User: What surface does this 87-residue minibinder cover on the ribosome association toxin RatA from Desulfuromonas sp.?

Target: MYRLERNLTLDIDPIVLWDFIATPRNLDQITPPNLGFKILSNVPDEMYDGLQIRYEISIPLFGRHEWLTEISEIIPGESFVDMQIEGPYRHWRHYHQLLPVGNNASCMIDRIDYQVPFGIFGSATHALVIKKQLDEIFNYREEALLDIFGLNKET

Starting binder: MSEAEMHRRFALGLVAMFADLAIDYARKVGNREAERAARRLKEAARRGAPNEEVRRILEELERLIEAMEDPPEEHIKVIRELKRALQ

Here is the predicted structure of the unmutated complex.
Amino acid sequence: MYRLERNLTLDIDPIVLWDFIATPRNLDQITPPNLGFKILSNVPDEMYDGLQIRYEISIPLFGRHEWLTEISEIIPGESFVDMQIEGPYRHWRHYHQLLPVGNNASCMIDRIDYQVPFGIFGSATHALVIKKQLDEIFNYREEALLDIFGLNKET
Amino acid sequence: MSEAEMHRRFALGLVAMFADLAIDYARKVGNREAERAARRLKEAARRGAPNEEVRRILEELERLIEAMEDPPEEHIKVIRELKRALQ
């Protein structure tokens, strides 16, 4: 079992950020376009416990796959879980948490517990190949959020 | 697709992604032989070449990396892990 954890502080009201990340149809806006993310099921404006989302995505490690995930453990404005029901991973549990920072900022936490199929590729392959792919997906997600909310700072 | 075929496709995906890292490293250190072997590795993995062919290229790349003045140990570990996955 591997774990990836990402933390991002955004100068955005936690209520606004929650509304965005808790709206299932927004997922494609924060997924790398080259993955061809496409929601195949009907999704509501607001997620609920037990909501299943079926989508199609091309992941370099796995190729093109349908993925079925289930939303659970929703604490409105604070956190939820997105768990793989059917898909390319042996195990995938994505914990989303949103923490207020001061008055007008947010810390977004993504904690993923995952197991690749066949489980045993050694620590070097995980670090250099498997985790690197996930890091690149989350790098894009974080940059997309900054762009969407107009928070990019020119350096 | 059988589980064995899924395992093989997954392992070849890992090989192709590692080959990109190996290409970048070989170019950085100026080792043309290693770069050519890594490019052949990527092509073979993406084509779905037989495991024996992919393993032979991995062995060649391993030897080329081991012969470097300061070999990247992590790349050698990945190669050995990938060879085991393709047995």

Model: It covers a largely hydrophobic patch formed by target P60 to F62, a loop bearing F118 and F121, and a helical stretch from S123 to Q133. Binder helices 1 and 4 lie across it. Structures and outcomes here are computed rather than measured, with each change in binding reflecting how a model rates the variant's interface. Each trial starts from the best design so far, the incumbent.

User: What do F10W and L82I do together?

Model: Binder F10, on helix 1, nestles among target L61, F62, V116, P117, F118 and F121, while L82, on helix 4, grazes target T125. The pair ranks worse and is dropped. W10 keeps target F62 and P117 but trades the rest for Y89 and a hydrogen bond to the P88 backbone. The larger ring may not fit the original pocket, though L82I could also contribute.

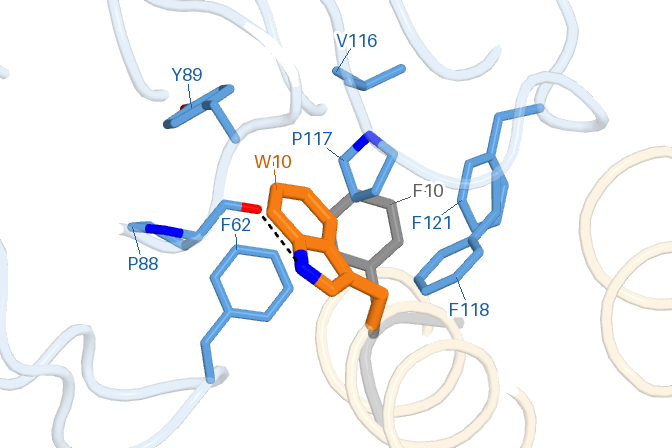
F10W near target F62, Y89 and P117, with the old side chain gray, the new one orange and target residues blue. Here and below, any dashes link polar atoms that lie close in one sampled model; the text follows the consensus of the predictions, so the two can differ.

User: How about L21T?

Model: Binder L21, on helix 1, rests against target L128 and K132. The mutation comes out ahead in the prediction and gives a new incumbent. T21 hydrogen-bonds to K132, while binder E81 loses contact with target F121. A short polar side chain plausibly suits this charged edge of the patch.

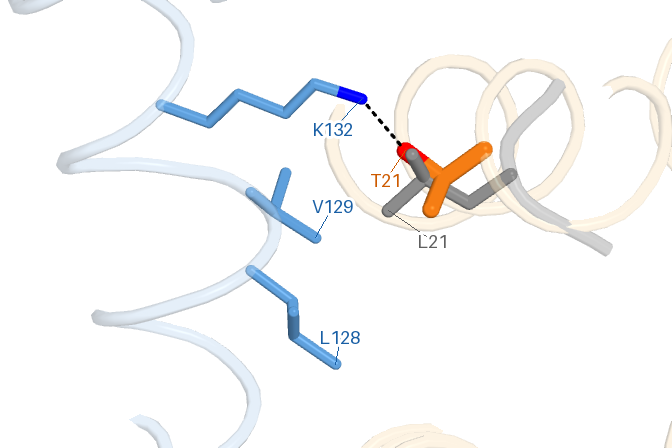
L21T beside target L128, V129 and K132.

User: What happens with F10I?

Model: The binder's phenylalanine spans the pocket between target L61 and F121. Isoleucine ranks worse, so F10 stays. I10 retains most neighbors but misses target V116. Binder T21 also loses its hydrogen bond, although binder F18 gains target L128. A smaller, branched side chain probably fills the pocket less well than the flat ring.

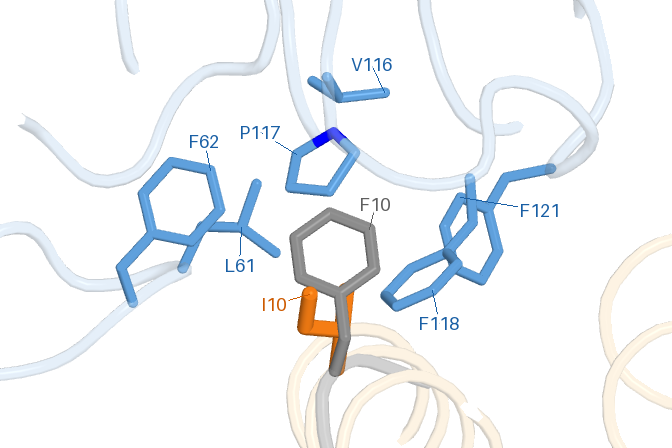
F10I among target L61, F62, V116 and F121.

User: And T21E with H75M?

Model: Binder T21 hydrogen-bonds to target K132, and H75, on helix 4, just brushes target L128. This trial falls far behind in the prediction and is discarded. E21 forms a salt bridge with K132 but lies near target E136, while M75 remains marginal. Repulsion between the glutamates may outweigh the bridge, though neither mutation is tested alone.

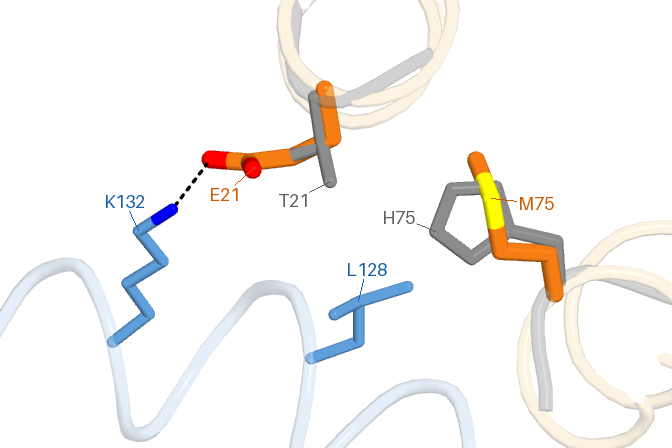
T21E and H75M with target L128 and K132.

User: What comes of L14V, K77Y and E81W?

Model: On binder helix 1, L14 sits against target L61, F121, T125 and I130. On helix 4, K77 meets target A124, and E81 hydrogen-bonds to the backbone of target S123, A124 and T125, plus the T125 side chain. The variant ranks far worse, leaving the incumbent in place. The model cannot place this binder reliably, so its new contacts are unknown. Losing the glutamate's bonds is a plausible cause, but the other mutations may matter too.

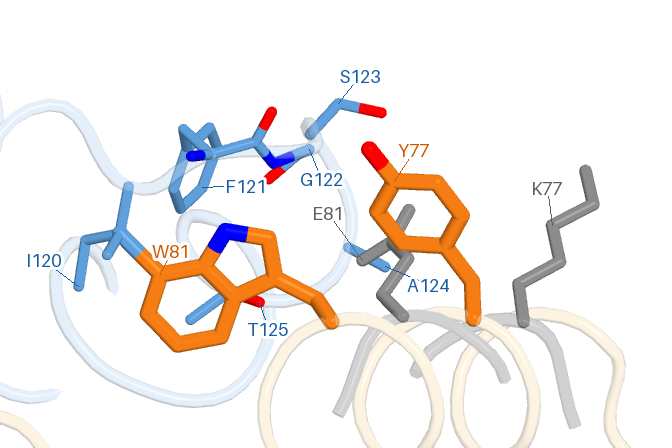
E81W and K77Y near target S123, A124 and T125.

User: What about A26V and V78A?

Model: A26, on binder helix 1, has no lasting contact with the target, while V78, on helix 4, leans on target A124 and L128. The pair ranks better, and both are carried forward. V26 stays off the interface and A78 keeps only A124. Binder T21 now touches L128 and hydrogen-bonds to its backbone, and binder D24 forms a salt bridge with target K132. Less bulk at 78 may let helix 1 settle closer, although an indirect effect of V26 is also possible.

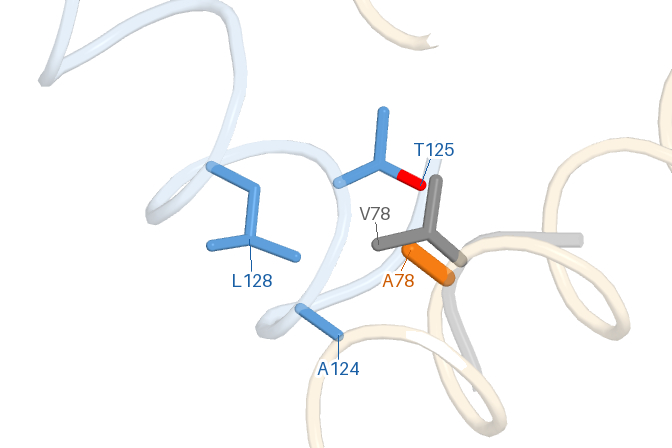
V78A facing target A124, T125 and L128.

User: How do M17G and R84E fare?

Model: M17 extends from binder helix 1 to target P60, L61, V129 and Q133, whereas R84, on helix 4, has no consistent target partner. The prediction is about level, and the incumbent stays. G17 only skims V129 and Q133, E84 remains unengaged, and binder H7 loses target F121. The methionine seems to contribute less than its reach suggests, unless R84E offsets its loss.

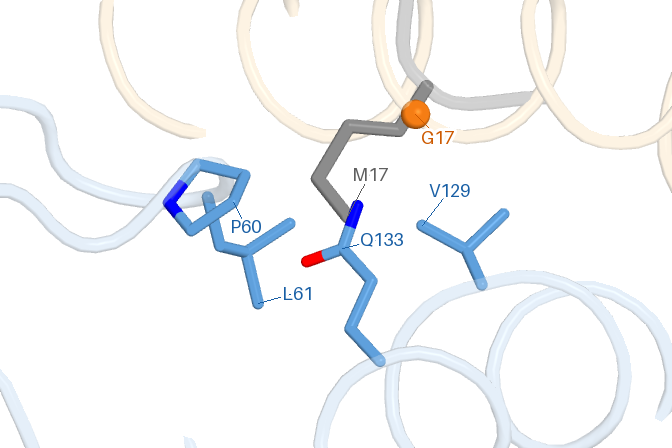
M17G opposite target P60, L61, V129 and Q133.

User: What is the effect of A49G with H75Y?

Model: A49 lies in a binder loop off the interface, and binder H75 now rests on target L128. The variant ranks about the same, and neither mutation is kept. G49 gains no partner, Y75 holds the same leucine, and the salt bridge from binder D24 disappears. Either ring apparently serves at 75, and that bridge may be dispensable.

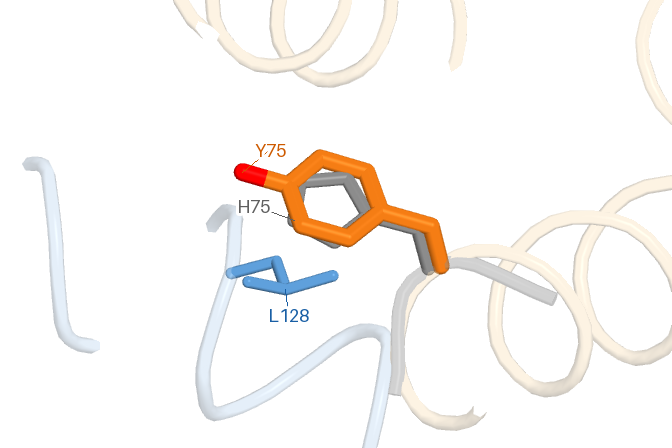
H75Y next to target L128.

User: What does E81Y do alone?

Model: Binder E81 lies against target G122 and A124 and hydrogen-bonds to S123 through T125. Tyrosine comes out far behind in the prediction and is rejected. No dependable binding arrangement emerges. Backbone NH groups at the start of a helix lack partners within it, so glutamate probably caps this target helix in a way that a bulky, neutral ring cannot.

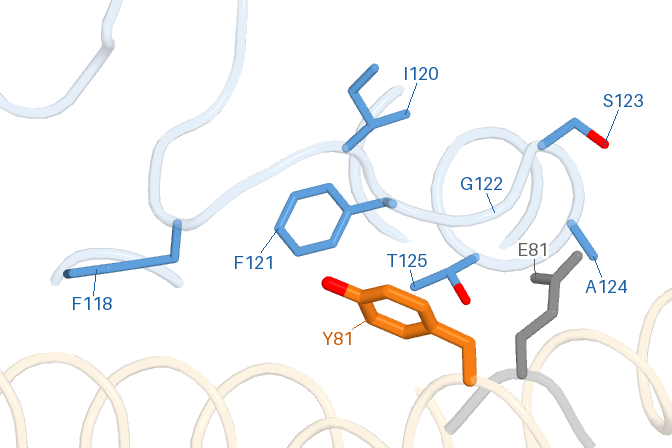
E81Y by target G122, S123, A124 and T125.

User: Suppose G13A, M17G and K77E come together?

Model: G13, on binder helix 1, hardly reaches target L61, and binder M17 spans target P60, L61, V129 and Q133. Binder K77 touches target A124 and now hydrogen-bonds to S123. This combination ranks better and becomes the incumbent. A13 settles against L61, G17 gives up most contact, E77 keeps A124 without the hydrogen bond, and binder F18 gains target L128. Alanine adds a methyl group and generally favors helices. Since M17G was part of a level trial earlier, G13A or K77E may supply the gain, but neither is isolated.

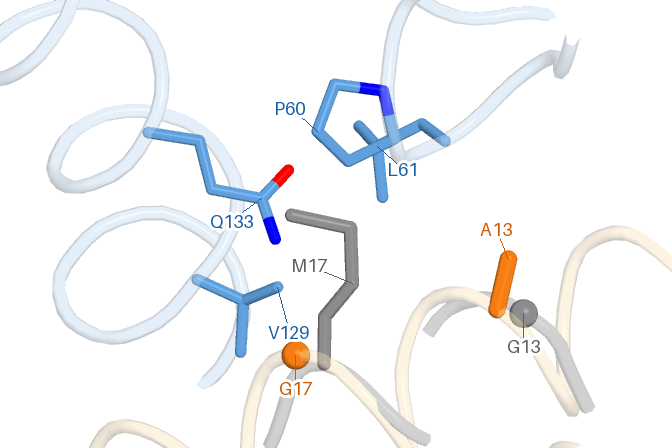
M17G and G13A alongside target P60, L61, V129 and Q133.

User: And A13D, L14A and E77G?

Model: Binder A13 contacts target L61, binder L14 nests among target L61, F121, T125, V129 and I130, and binder E77 meets target A124. The prediction puts the trio far behind, so it is set aside. D13 still meets L61, A14 retains only F121, and G77 scarcely reaches A124. Target F121 also swaps binder A85 for L82. Possible costs include a hollow at 14, a charge against leucine and a helix loosened by glycine.

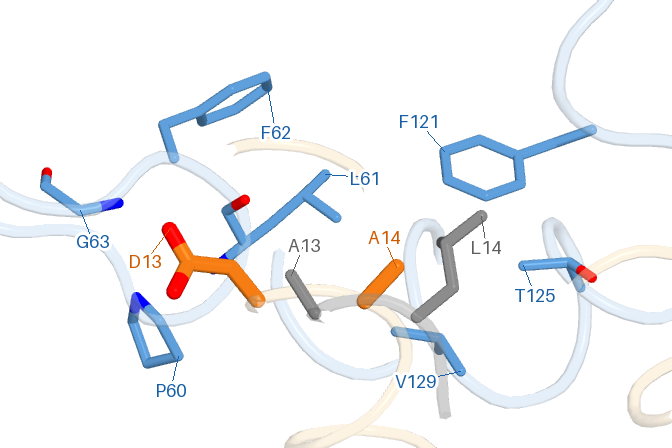
L14A and A13D amid target L61, F121, T125 and V129.

User: How does H7G compare?

Model: H7, early in binder helix 1, lies against target F118 and F121. The ranking is essentially unchanged, and the incumbent keeps its histidine. G7 has only a glancing contact with F118, which suggests that the ring adds little here.

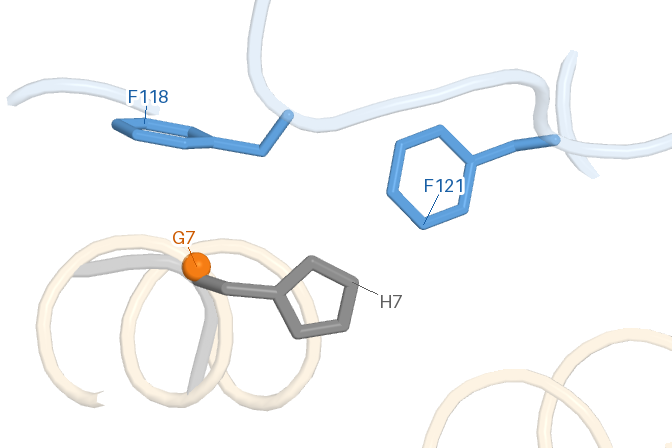
H7G near target F118 and F121.

User: What about F10L paired with E77Y?

Model: Binder F10 occupies its hydrophobic pocket, and binder E77 rests on target A124. The pair ranks worse and is not adopted. L10 loses target V116 and F118, and Y77 only grazes A124. As with isoleucine, incomplete filling of the pocket is a likely reason, though the tyrosine may share responsibility.

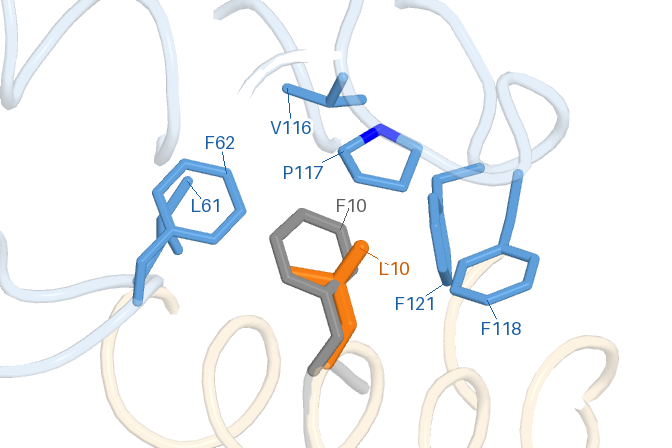
F10L among target L61, F62, V116 and F118.

User: Where do E74I and L82I land?

Model: On binder helix 4, E74 contacts target A124 and L128, while L82 brushes target T125. They land far behind in the prediction, and the incumbent stands. Both isoleucines keep those neighbors, so local contacts do not explain the drop. Elsewhere, binder F10 loses target V116, and binder T21 loses its bond to the target L128 backbone and its contact with K132. Branching close to the backbone might disturb how the helices sit.

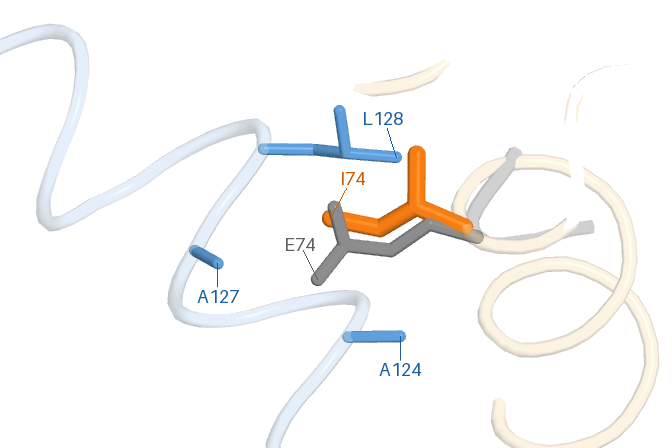
E74I beside target A124, A127 and L128.

User: What does the prediction say about E81V?

Model: Binder E81 still hydrogen-bonds to target S123, A124 and T125. Valine ranks far worse, so glutamate remains. The binder shifts, leaving V81 against target I120, and binder F10, L14 and T21 lose target L61, T125 and K132, respectively. Valine's side chain cannot accept hydrogen bonds, which supports the idea that the cap positions the whole binder.

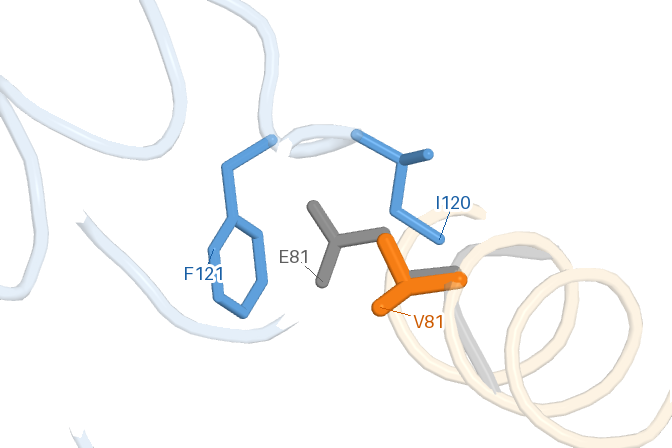
E81V near target I120 and F121, with the old binder overlaid on the new pose.

User: And E3D with F18L?

Model: On binder helix 1, E3 skims target F118, and F18 presses against target L128. This trial comes out behind in the prediction and is dropped. D3 stays peripheral, while L18 only brushes target L128 and V129. Binder T21 loses L128 and binder F10 loses target P117, although binder L82 gains target T125. The ring at 18 may help seat helix 1, but E3D cannot be excluded.

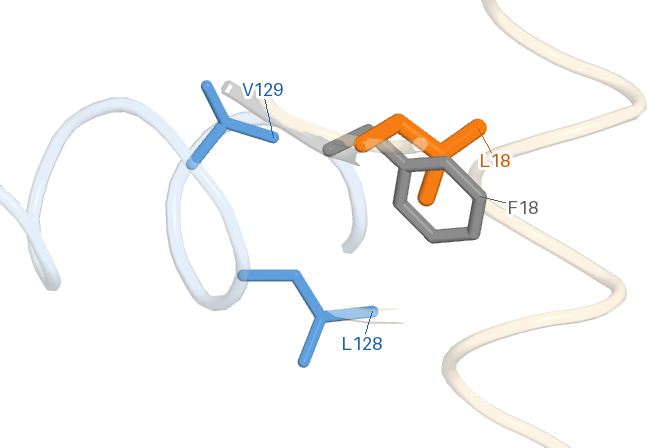
F18L facing target L128 and V129.

User: Which design is best overall?

Model: The incumbent carrying G13A, M17G, L21T, A26V, K77E and V78A ranks far better than the start, with a confidently predicted interface.

Its sequence is: MSEAEMHRRFALALVAGFADTAIDYVRKVGNREAERAARRLKEAARRGAPNEEVRRILEELERLIEAMEDPPEEHIEAIRELKRALQ

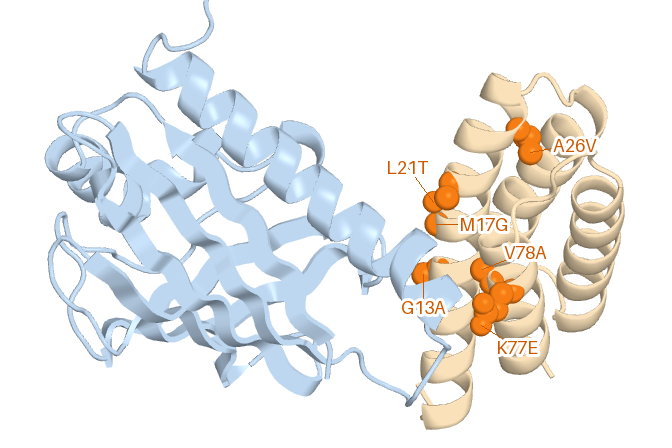
The final complex, with the target pale blue, the binder pale orange and side chains that differ from the start as orange spheres.

User: What does this target want from a binder?

Model: The predictions favor a hydrophobic core of contacts beside a polar anchor. Binder position 81 does best as glutamate, apparently capping the target helix at S123 to T125. Position 10 does best as phenylalanine, between target L61, F62 and the V116 to F121 loop. At 21, threonine suits the edge by target L128 and K132.

Combined mutations suggest, less firmly, keeping binder L14, F18, E74 and L82, with alanine at 13 and 78. The side chains at binder 7 and 17 appear dispensable despite their contacts.

The predictions argue against aromatic or hydrophobic replacements at 81, and against smaller aliphatic residues, or possibly tryptophan, at 10. They also suggest caution with negative charge at binder 13, against target L61, or at binder 21, where a salt bridge to target K132 brings it close to E136.